A lone tryptophan sits in a loop at the binding site on this Streptomyces DUF2797 domain-containing protein, a surface it shares with valine-rich strands and helices bearing both charges. A nanobody against this site was changed by one or two swaps at a time, and each candidate was compared with the parent, the best design up to that point. All structures were modelled, and effects on binding were computed from them rather than measured.

Target: MAADTYADDPRPYRVYLAWFGPGLVKVGITGVAREGVRLLEQGALAYCWLGQGPLMAARRAEEVVRHGLGVPDRIPYARKRAARAGGGDCRSELERVHGAARKVPGWPETLEPLPDEVVEHGAVFGLPLPYGGLVRGLRDGAVLVGTVRGVAGPDVHLDVAGEPATVVLDTRRLAGWCLAGVGEDAVTTAGLVERVEEGGEQGELF

Starting nanobody: QVQLQESGGGLVQAGGSLRLSCAASGSVSFILMMGWYRQAPGKQREFVAISLLPYNYLAGSVKGRFTISRDNAKNTVYLQMNSLEPEDTAVYYCNVLLNDVEYWGQGTQVTVSA

Structure prediction before any mutation:
């Protein structure tokens, strides 16, 4: 690599491929200083790096992968959540897309290629995480009591007394709420949990 | 707005220990991911540790010497640093992600003398 001012930038960018389940691969960009934290935030079940370089090279590579391979830059969150029930071969899918990306015309020359080393998040998240309920009925004074089964992206998967399946709390829904601890004898407020089909949300929302 | 306040940095001899803390305040709800990065002089900022319920993840260079913990009632994350080496000298930054917005602390200096 030629030594220039951009090469010394404390925040160079990486292009990633993230796998969310069978057939669910997306492309994206993150700062190198974050390492893989962006992929934890998104709930990616596995990922690999395509390359590293200046922002405009990373953006170009993302565009090349999106248009040349049909790999999206986003996946609907309900599909991500449903896929946590397990299955699929993340390594095979990621390696195939990684290999194909380098052959698409228009690849930026200033993006340093990175090997197709796959990182898996299954143990970190506590997969598999099927679910059958969602926290929906937040209101002033509501109480939620549960045991954490696992965490993926913004979601906390809980065992809640009185619920037949694990329950997902999307922590983004807590924005703007003041939270307080409760006593050990507290019980979950009736009506906070909306039951759903295993591994999915209501079909009309999709 | 979320504000982050680090504390606990300082000068310590090699082999010693320090405990950093970072308290989040302001318009704060539940913070799922809280962590630490560091930046040595003339080097790029690097990941140190992240607390993610129910798990913690540490960089390989500090695994076994550092531990991360949190007090969710206080929205505070801690970094216990043991067996410190001169190579651990850096400014340590608190980092949180809340509602897709990334927040950084001002940093606290840790200096490890030989």
């Amino acid at each position: 690599m030629a030594a220039d001012t951009y090469a010394d930038d404390p925040r160079p960018y990486r292009v990633y491929l993230a796998w969310f389940g069978p057939g669910l691969v997306k492309v994206g960009i993150t700062g190198v200083a974050r390492e893989g934290v962006r992929l934890l935030e998104q709930g990616a079940l596995a990922y690999c790096w395509l390359g590293q370089g200046p922002l405009m090279a990373a953006r170009r590579a993302e565009e090349v992968v999106r248009h040349g391979l049909g790999v999206p830059d986003r996946i609907p969150y309900a599909r991500k959540r449903a896929a946590r029930a397990g299955g699929g071969d993340c390594r095979s899918e990621l390696e195939r897309v990684h290999g194909a990306a380098r052959k698409v015309p228009g690849w930026p020359e200033t993006l340093e290629p990175l090997p197709d080393e796959v990182v898996e998040h299954g143990a970190v998240f506590g997969l598999p995480l099927p679910y059958g309920g969602l926290v929906r009925g937040l209101r002033d004074g509501a109480v939620l009591v549960g045991t954490v089964r696992g965490v993926a992206g913004p979601d906390v998967h809980l065992d809640v007394a009185g619920e037949p399946a694990t329950v997902v709390l999307d922590t983004r829904r807590l924005a703007g709420w003041c939270l307080a601890g409760v006593g050990e004898d507290a019980v979950t407020t009736a009506g906070l949990v909306e039951r759903v089909e295993e591994g999915g949300e209501q079909g009309e929302l999709f | 707005q979320v504000q982050l306040q680090e504390s606990g940095g300082g000068l310590v001899q090699a082999g010693g220990s320090l405990r950093l803390s970072c308290a989040a305040s302001g318009s704060v709800s539940f913070i799922l991911m809280m962590g630490w990065y560091r930046q040595a002089p003339g080097k790029q900022r690097e990941f140190v540790a992240i607390s993610l319920l129910p798990y913690n993840y540490l960089a390989g260079s500090v695994k076994g010497r550092f531990t991360i913990s949190r007090d969710n009632a206080k929205n505070t994350v801690y970094l216990q640093m043991n067996s410190l080496e001169p190579e651990d000298t850096a400014v340590y930054y608190c980092n949180v992600l809340l509602n897709d917005v990334e927040y950084w602390g001002q940093g606290t200096q840790v200096t490890v003398s030989a």

Numbering runs sequentially along each chain and follows no antibody scheme.

## Candidate 1: F30T/E102Y

F30T/E102Y was predicted to weaken binding and was dropped. In the parent, F30 of CDR1 lay against target T171 and L174, and E102 of CDR3 formed a salt bridge with target R34. The candidate could not be placed reliably, so its contacts were unknown. Losing the ring, the charge pair or both may have been responsible.

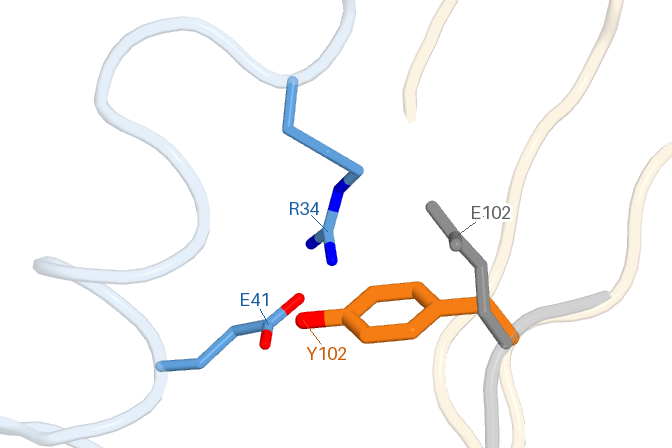
E102Y is overlaid on the parent's pose, with the old side chain gray, the new one orange, and target R34 and E41 blue. Each close-up shows one of several predicted models, with close polar atoms joined by dashes; some don't hold up in repeat predictions, and the text doesn't count them.

## Candidate 2: L52I/L53D

Predicted affinity decreased with L52I/L53D, and the starting design remained the parent. In CDR2, L52 had rested on target V151, which L53 only grazed. No trustworthy pose emerged after the swaps. A carboxylate beside a nonpolar strand was a plausible cost, but its effect could not be separated from that of the isoleucine.

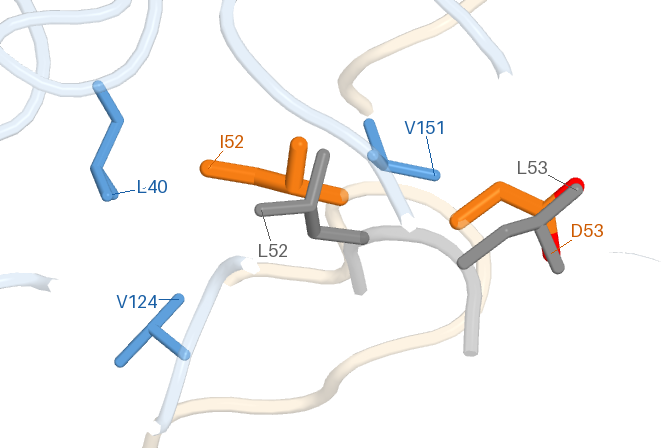
L52I/L53D is overlaid on the parent's pose beside target L40, V124 and V151.

## Candidate 3: Y57K/L97N

Y57K/L97N increased predicted affinity and became the parent. Y57 in CDR2 had no lasting contact, whereas lysine hydrogen-bonded to the backbone of target E35 and lay against L40. In CDR3, asparagine turned the leucine's simple contact with target E41 into a hydrogen bond.

Framework F47 also gained a backbone hydrogen bond with target A33, and binder P54 reached target V151, while packing was lost between binder M33 and target L40 and between binder E102 and target R34. Both swaps offered donors to target oxygens, a likely benefit, though neither was tested alone.

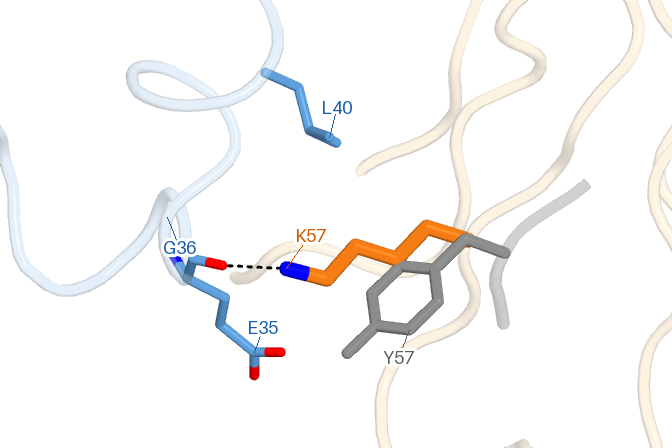
Y57K is shown with target E35, G36 and L40.

## Candidate 4: V28F/L52N

V28F/L52N left predicted affinity about the same and was not kept. Binder V28 had skimmed target W177, and the larger phenylalanine found no steady partner. Asparagine at binder position 52 preserved the contact with target V151, suggesting that leucine was dispensable there. New contacts nearby, including a hydrogen bond from binder S29 to the target W177 backbone, brought no net gain.

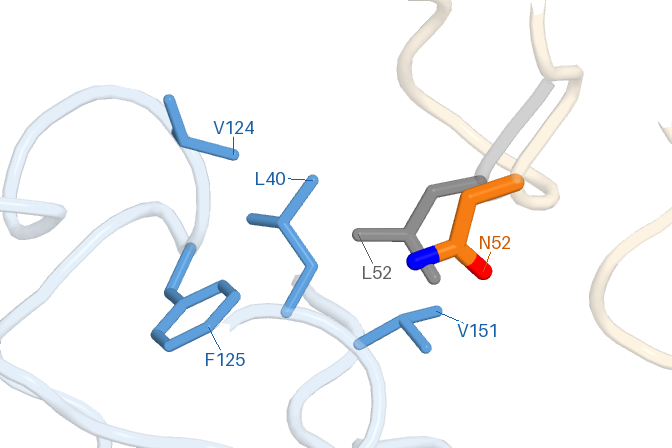
L52N is shown with target L40, V124, F125 and V151.

## Candidate 5: L32N

L32N decreased predicted affinity and was discarded. This CDR1 leucine had nestled against target V151 and P154. Asparagine instead hydrogen-bonded to the backbone of target G153, and binder K57 lost touch with target L40. The new bond apparently did not repay the loss of nonpolar packing.

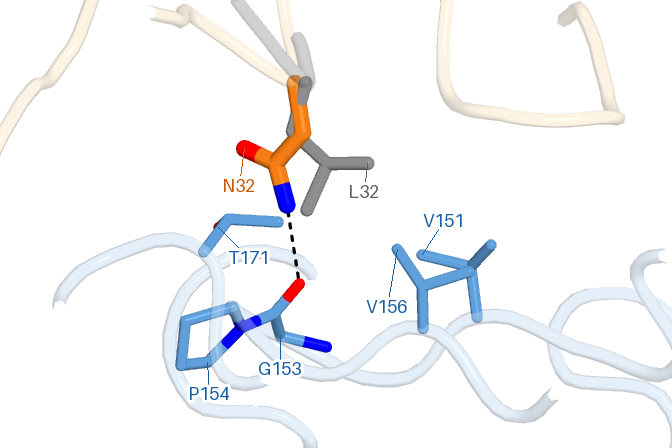
L32N is shown among target V151, G153, P154, V156 and T171.

## Candidate 6: E102R

The charge reversal E102R was predicted to strengthen binding and was carried forward. Glutamate had paired with target R34 while sitting near the like-charged target E41. Arginine inverted this, bridging to E41 while lying near R34, and binder K57 gained contact with target V37. Since attraction and repulsion were present either way, the contacts did not fully explain the gain; the longer side chain may have allowed better geometry.

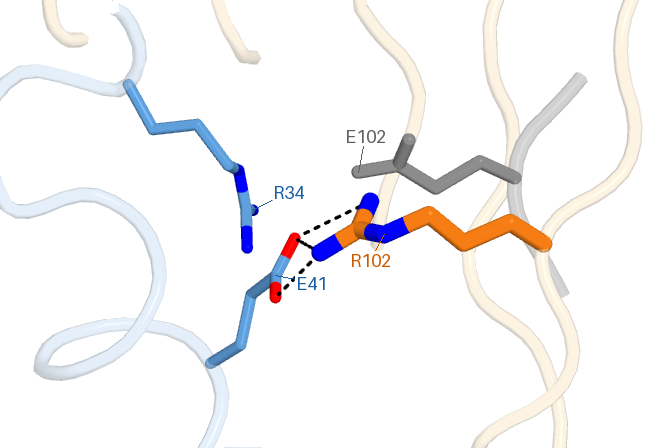
E102R is shown with target R34 and E41.

## Candidate 7: M33I

With M33I, predicted affinity decreased, so methionine stayed. It had reached from CDR1 to target E41 and G153, whereas isoleucine met only E41. Binder N97 also lost its packing against that glutamate. A shorter, branched side chain probably could not span the same space.

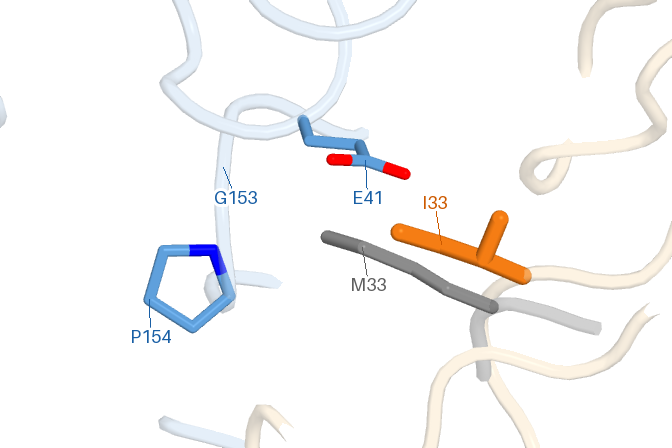
M33I is shown beside target E41, G153 and P154.

## Candidate 8: P54L

Predicted affinity increased with P54L, giving a new parent. The CDR2 proline had touched target V151, but leucine covered V148, G150 and V151, and neighboring binder L53 also settled against V151. Broader burial of this nonpolar strand was the likely reason.

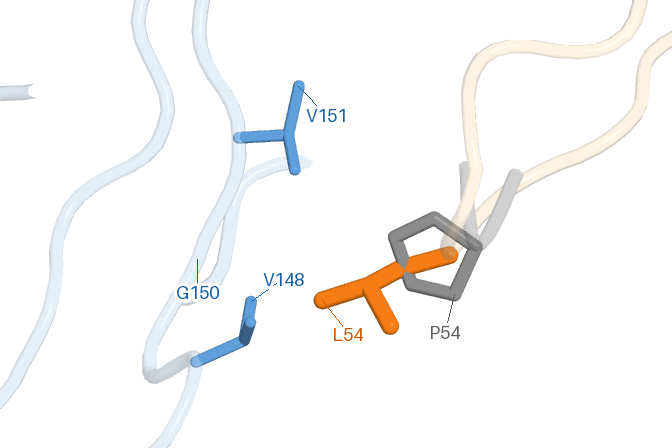
P54L is shown with target V148, G150 and V151.

## Candidate 9: N56T

N56T made no appreciable difference to predicted binding, and the parent stood. Neither side chain at this CDR2 position engaged the target consistently, which fit the neutral result.

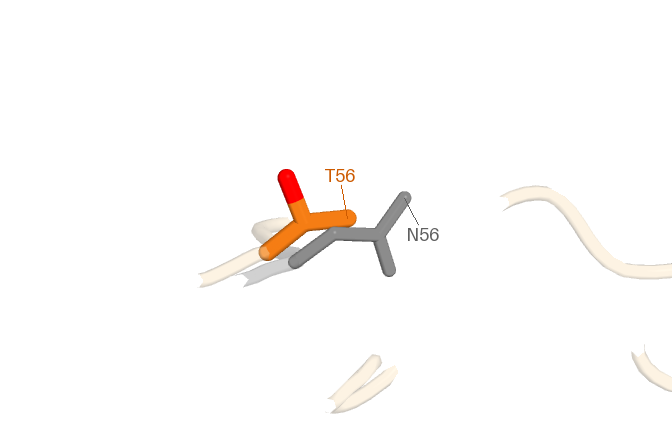
N56T is shown with no target residue near enough to draw.

## Candidate 10: S27N/S29N

Predicted affinity held roughly level with S27N/S29N, which was not adopted. In CDR1, position 27 went from a backbone hydrogen bond with target G176 to a glancing contact. Position 29 kept its bond to the target W177 backbone and added packing against W177, C178 and L179. The loss and gain may have cancelled.

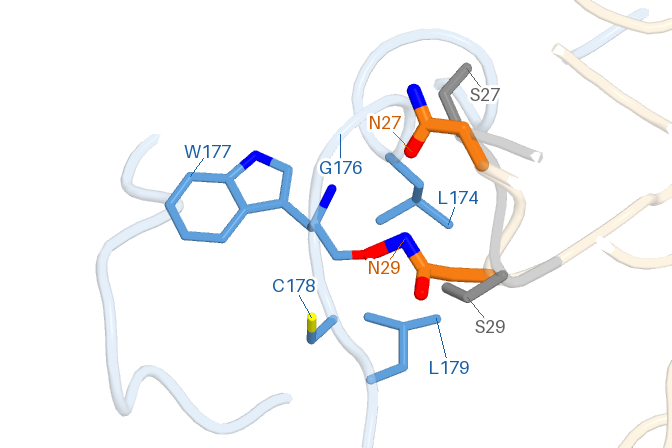
S27N/S29N is shown with target L174, G176, W177, C178 and L179.

## Candidate 11: L52T

L52T was predicted to strengthen binding and entered the parent. Leucine had by now been leaning on target L40, while threonine only brushed V151. The gains lay elsewhere: binder L54 reached target F125, and framework Q44 exchanged target R11 for Y6 and A33. Binder I50 and L53 gave up contacts with target V37 and V151, respectively. The smaller residue may have let the nanobody settle differently, as its own contacts did not explain the improvement.

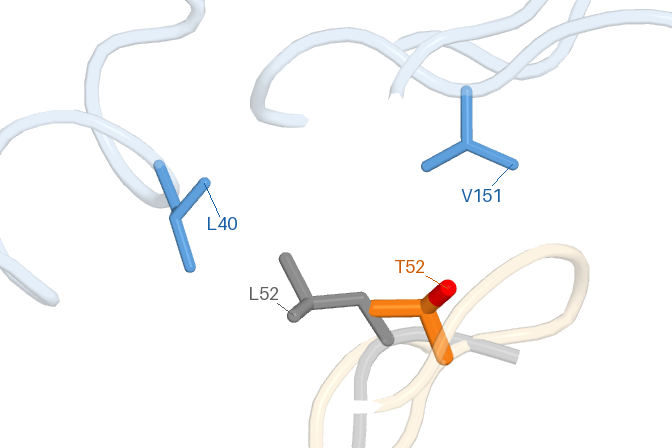
L52T is shown near target L40 and V151.

## Candidate 12: L54P

The reversion L54P sharply decreased predicted affinity and was rejected. Leucine had spanned target F125, V148, G150 and V151, and with proline no dependable pose was found. Earlier parents had accommodated proline alongside L52, so the loop carrying T52 may have relied more heavily on L54.

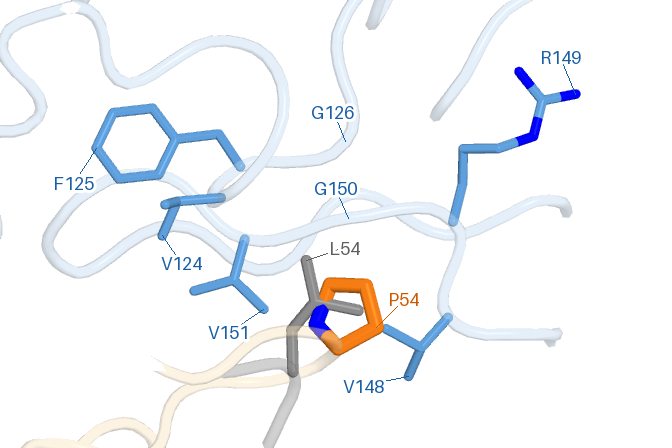
L54P is shown with target V124 to G126 and V148 to V151.

## Candidate 13: L53F/Y55I

L53F/Y55I was predicted to weaken binding greatly and was set aside. Phenylalanine kept the leucine's contacts with target V148 and V156 and added V151. Isoleucine retained the tyrosine's contacts with target L40, V124 and F125 but lost V151. Binder L54 also parted from target F125, although binder I50 and K57 picked up target V37. Relocating the aromatic bulk plausibly spoiled the fit of CDR2, but neither swap could be blamed alone.

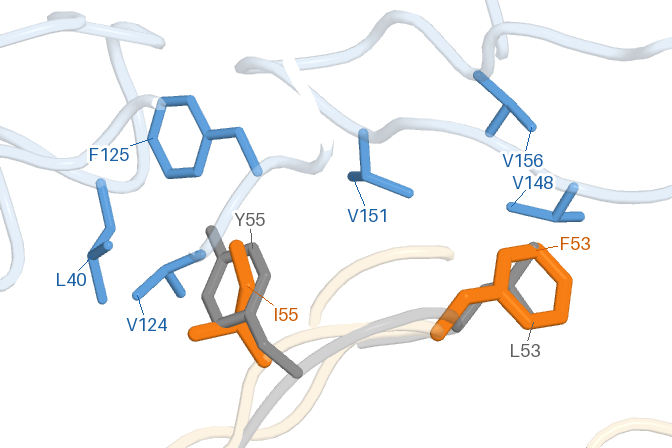
L53F/Y55I is shown with target L40, V124, F125, V148, V151 and V156.

## Candidate 14: L54S

A large decrease in predicted affinity followed L54S, and leucine was retained. The model gave no convincing placement for the candidate. Small, polar serine presumably could not cover target F125, V148, G150 and V151 as leucine had. Together with the proline result, this pointed to a need for nonpolar reach.

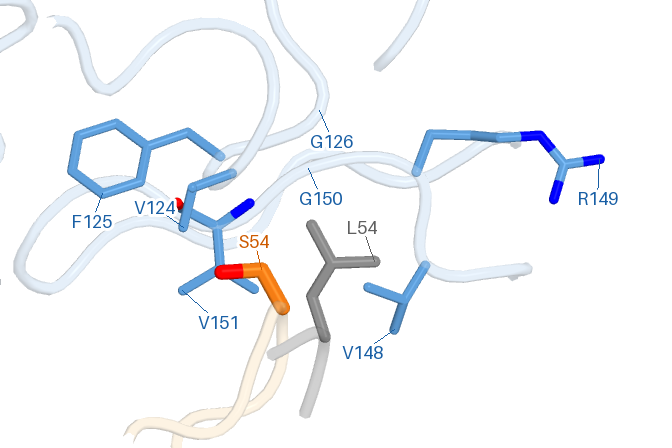
L54S is overlaid on the parent's pose beside target V124 to G126 and V148 to V151.

## Candidate 15: L58V/A59P

L58V/A59P decreased predicted affinity, leaving the parent in place. Both original CDR2 residues had lightly touched target E35. Valine lost that contact and proline pressed against E35, while the hydrogen bond from the binder's G60 backbone to E35 disappeared. Either swap may have shifted the backbone out of bonding position.

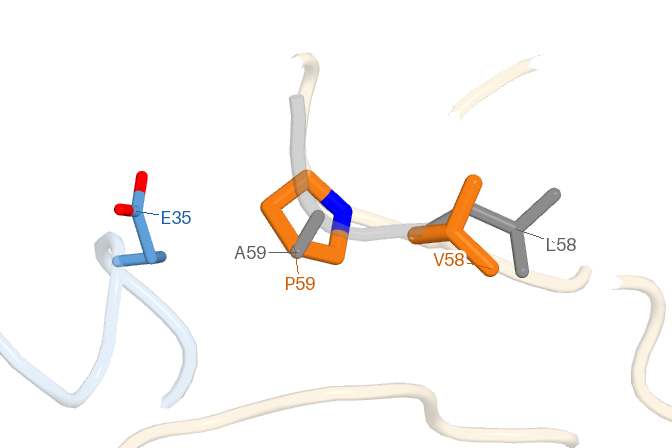
L58V/A59P is shown with target E35.

## The resulting design

Candidate 11 was the best overall. It carried L52T/P54L/Y57K/L97N/E102R, had a confidently modelled interface, and was predicted to bind far more strongly than the starting nanobody.

Final nanobody: QVQLQESGGGLVQAGGSLRLSCAASGSVSFILMMGWYRQAPGKQREFVAISTLLYNKLAGSVKGRFTISRDNAKNTVYLQMNSLEPEDTAVYYCNVNLNDVRYWGQGTQVTVSA

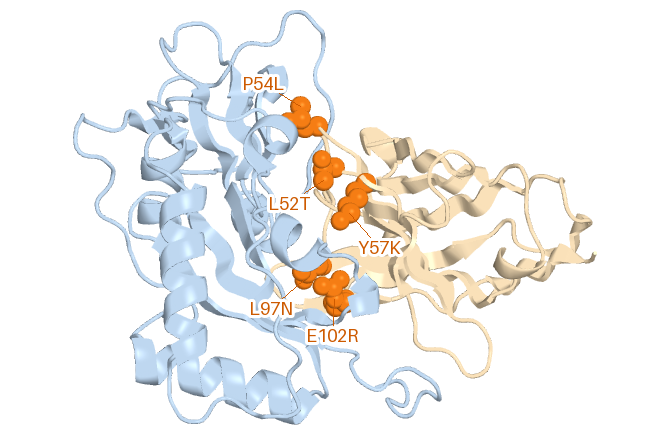
The whole final complex is shown with the target pale blue, the binder pale orange, and side chains that differ from the start as orange spheres.

## What the target wants

The predictions favored a closely fitted hydrophobic CDR2, with L53, L54 and Y55 covering the target patch around F125, V148 and V151. The evidence was clearest for leucine at 54, with a small threonine preferred at 52. In CDR1, they favored nonpolar L32 against target V151 and P154 and long, flexible M33 reaching target G153, while F30 lay against target T171 and L174.

On the polar side, the favored design offered target E41 a positive residue at binder position 102 and a hydrogen-bond donor at 97. Binder K57 and the backbones of F47 and G60 supplied hydrogen bonds to the target stretch from A33 to E35.

The predictions argued against proline or serine at binder position 54, asparagine at 32 and isoleucine at 33. F30T/E102Y, L52I/L53D, L53F/Y55I and L58V/A59P were disfavored as pairs. Overall, they favored adding polar bonds only where the nonpolar fit and existing backbone bonds were largely preserved.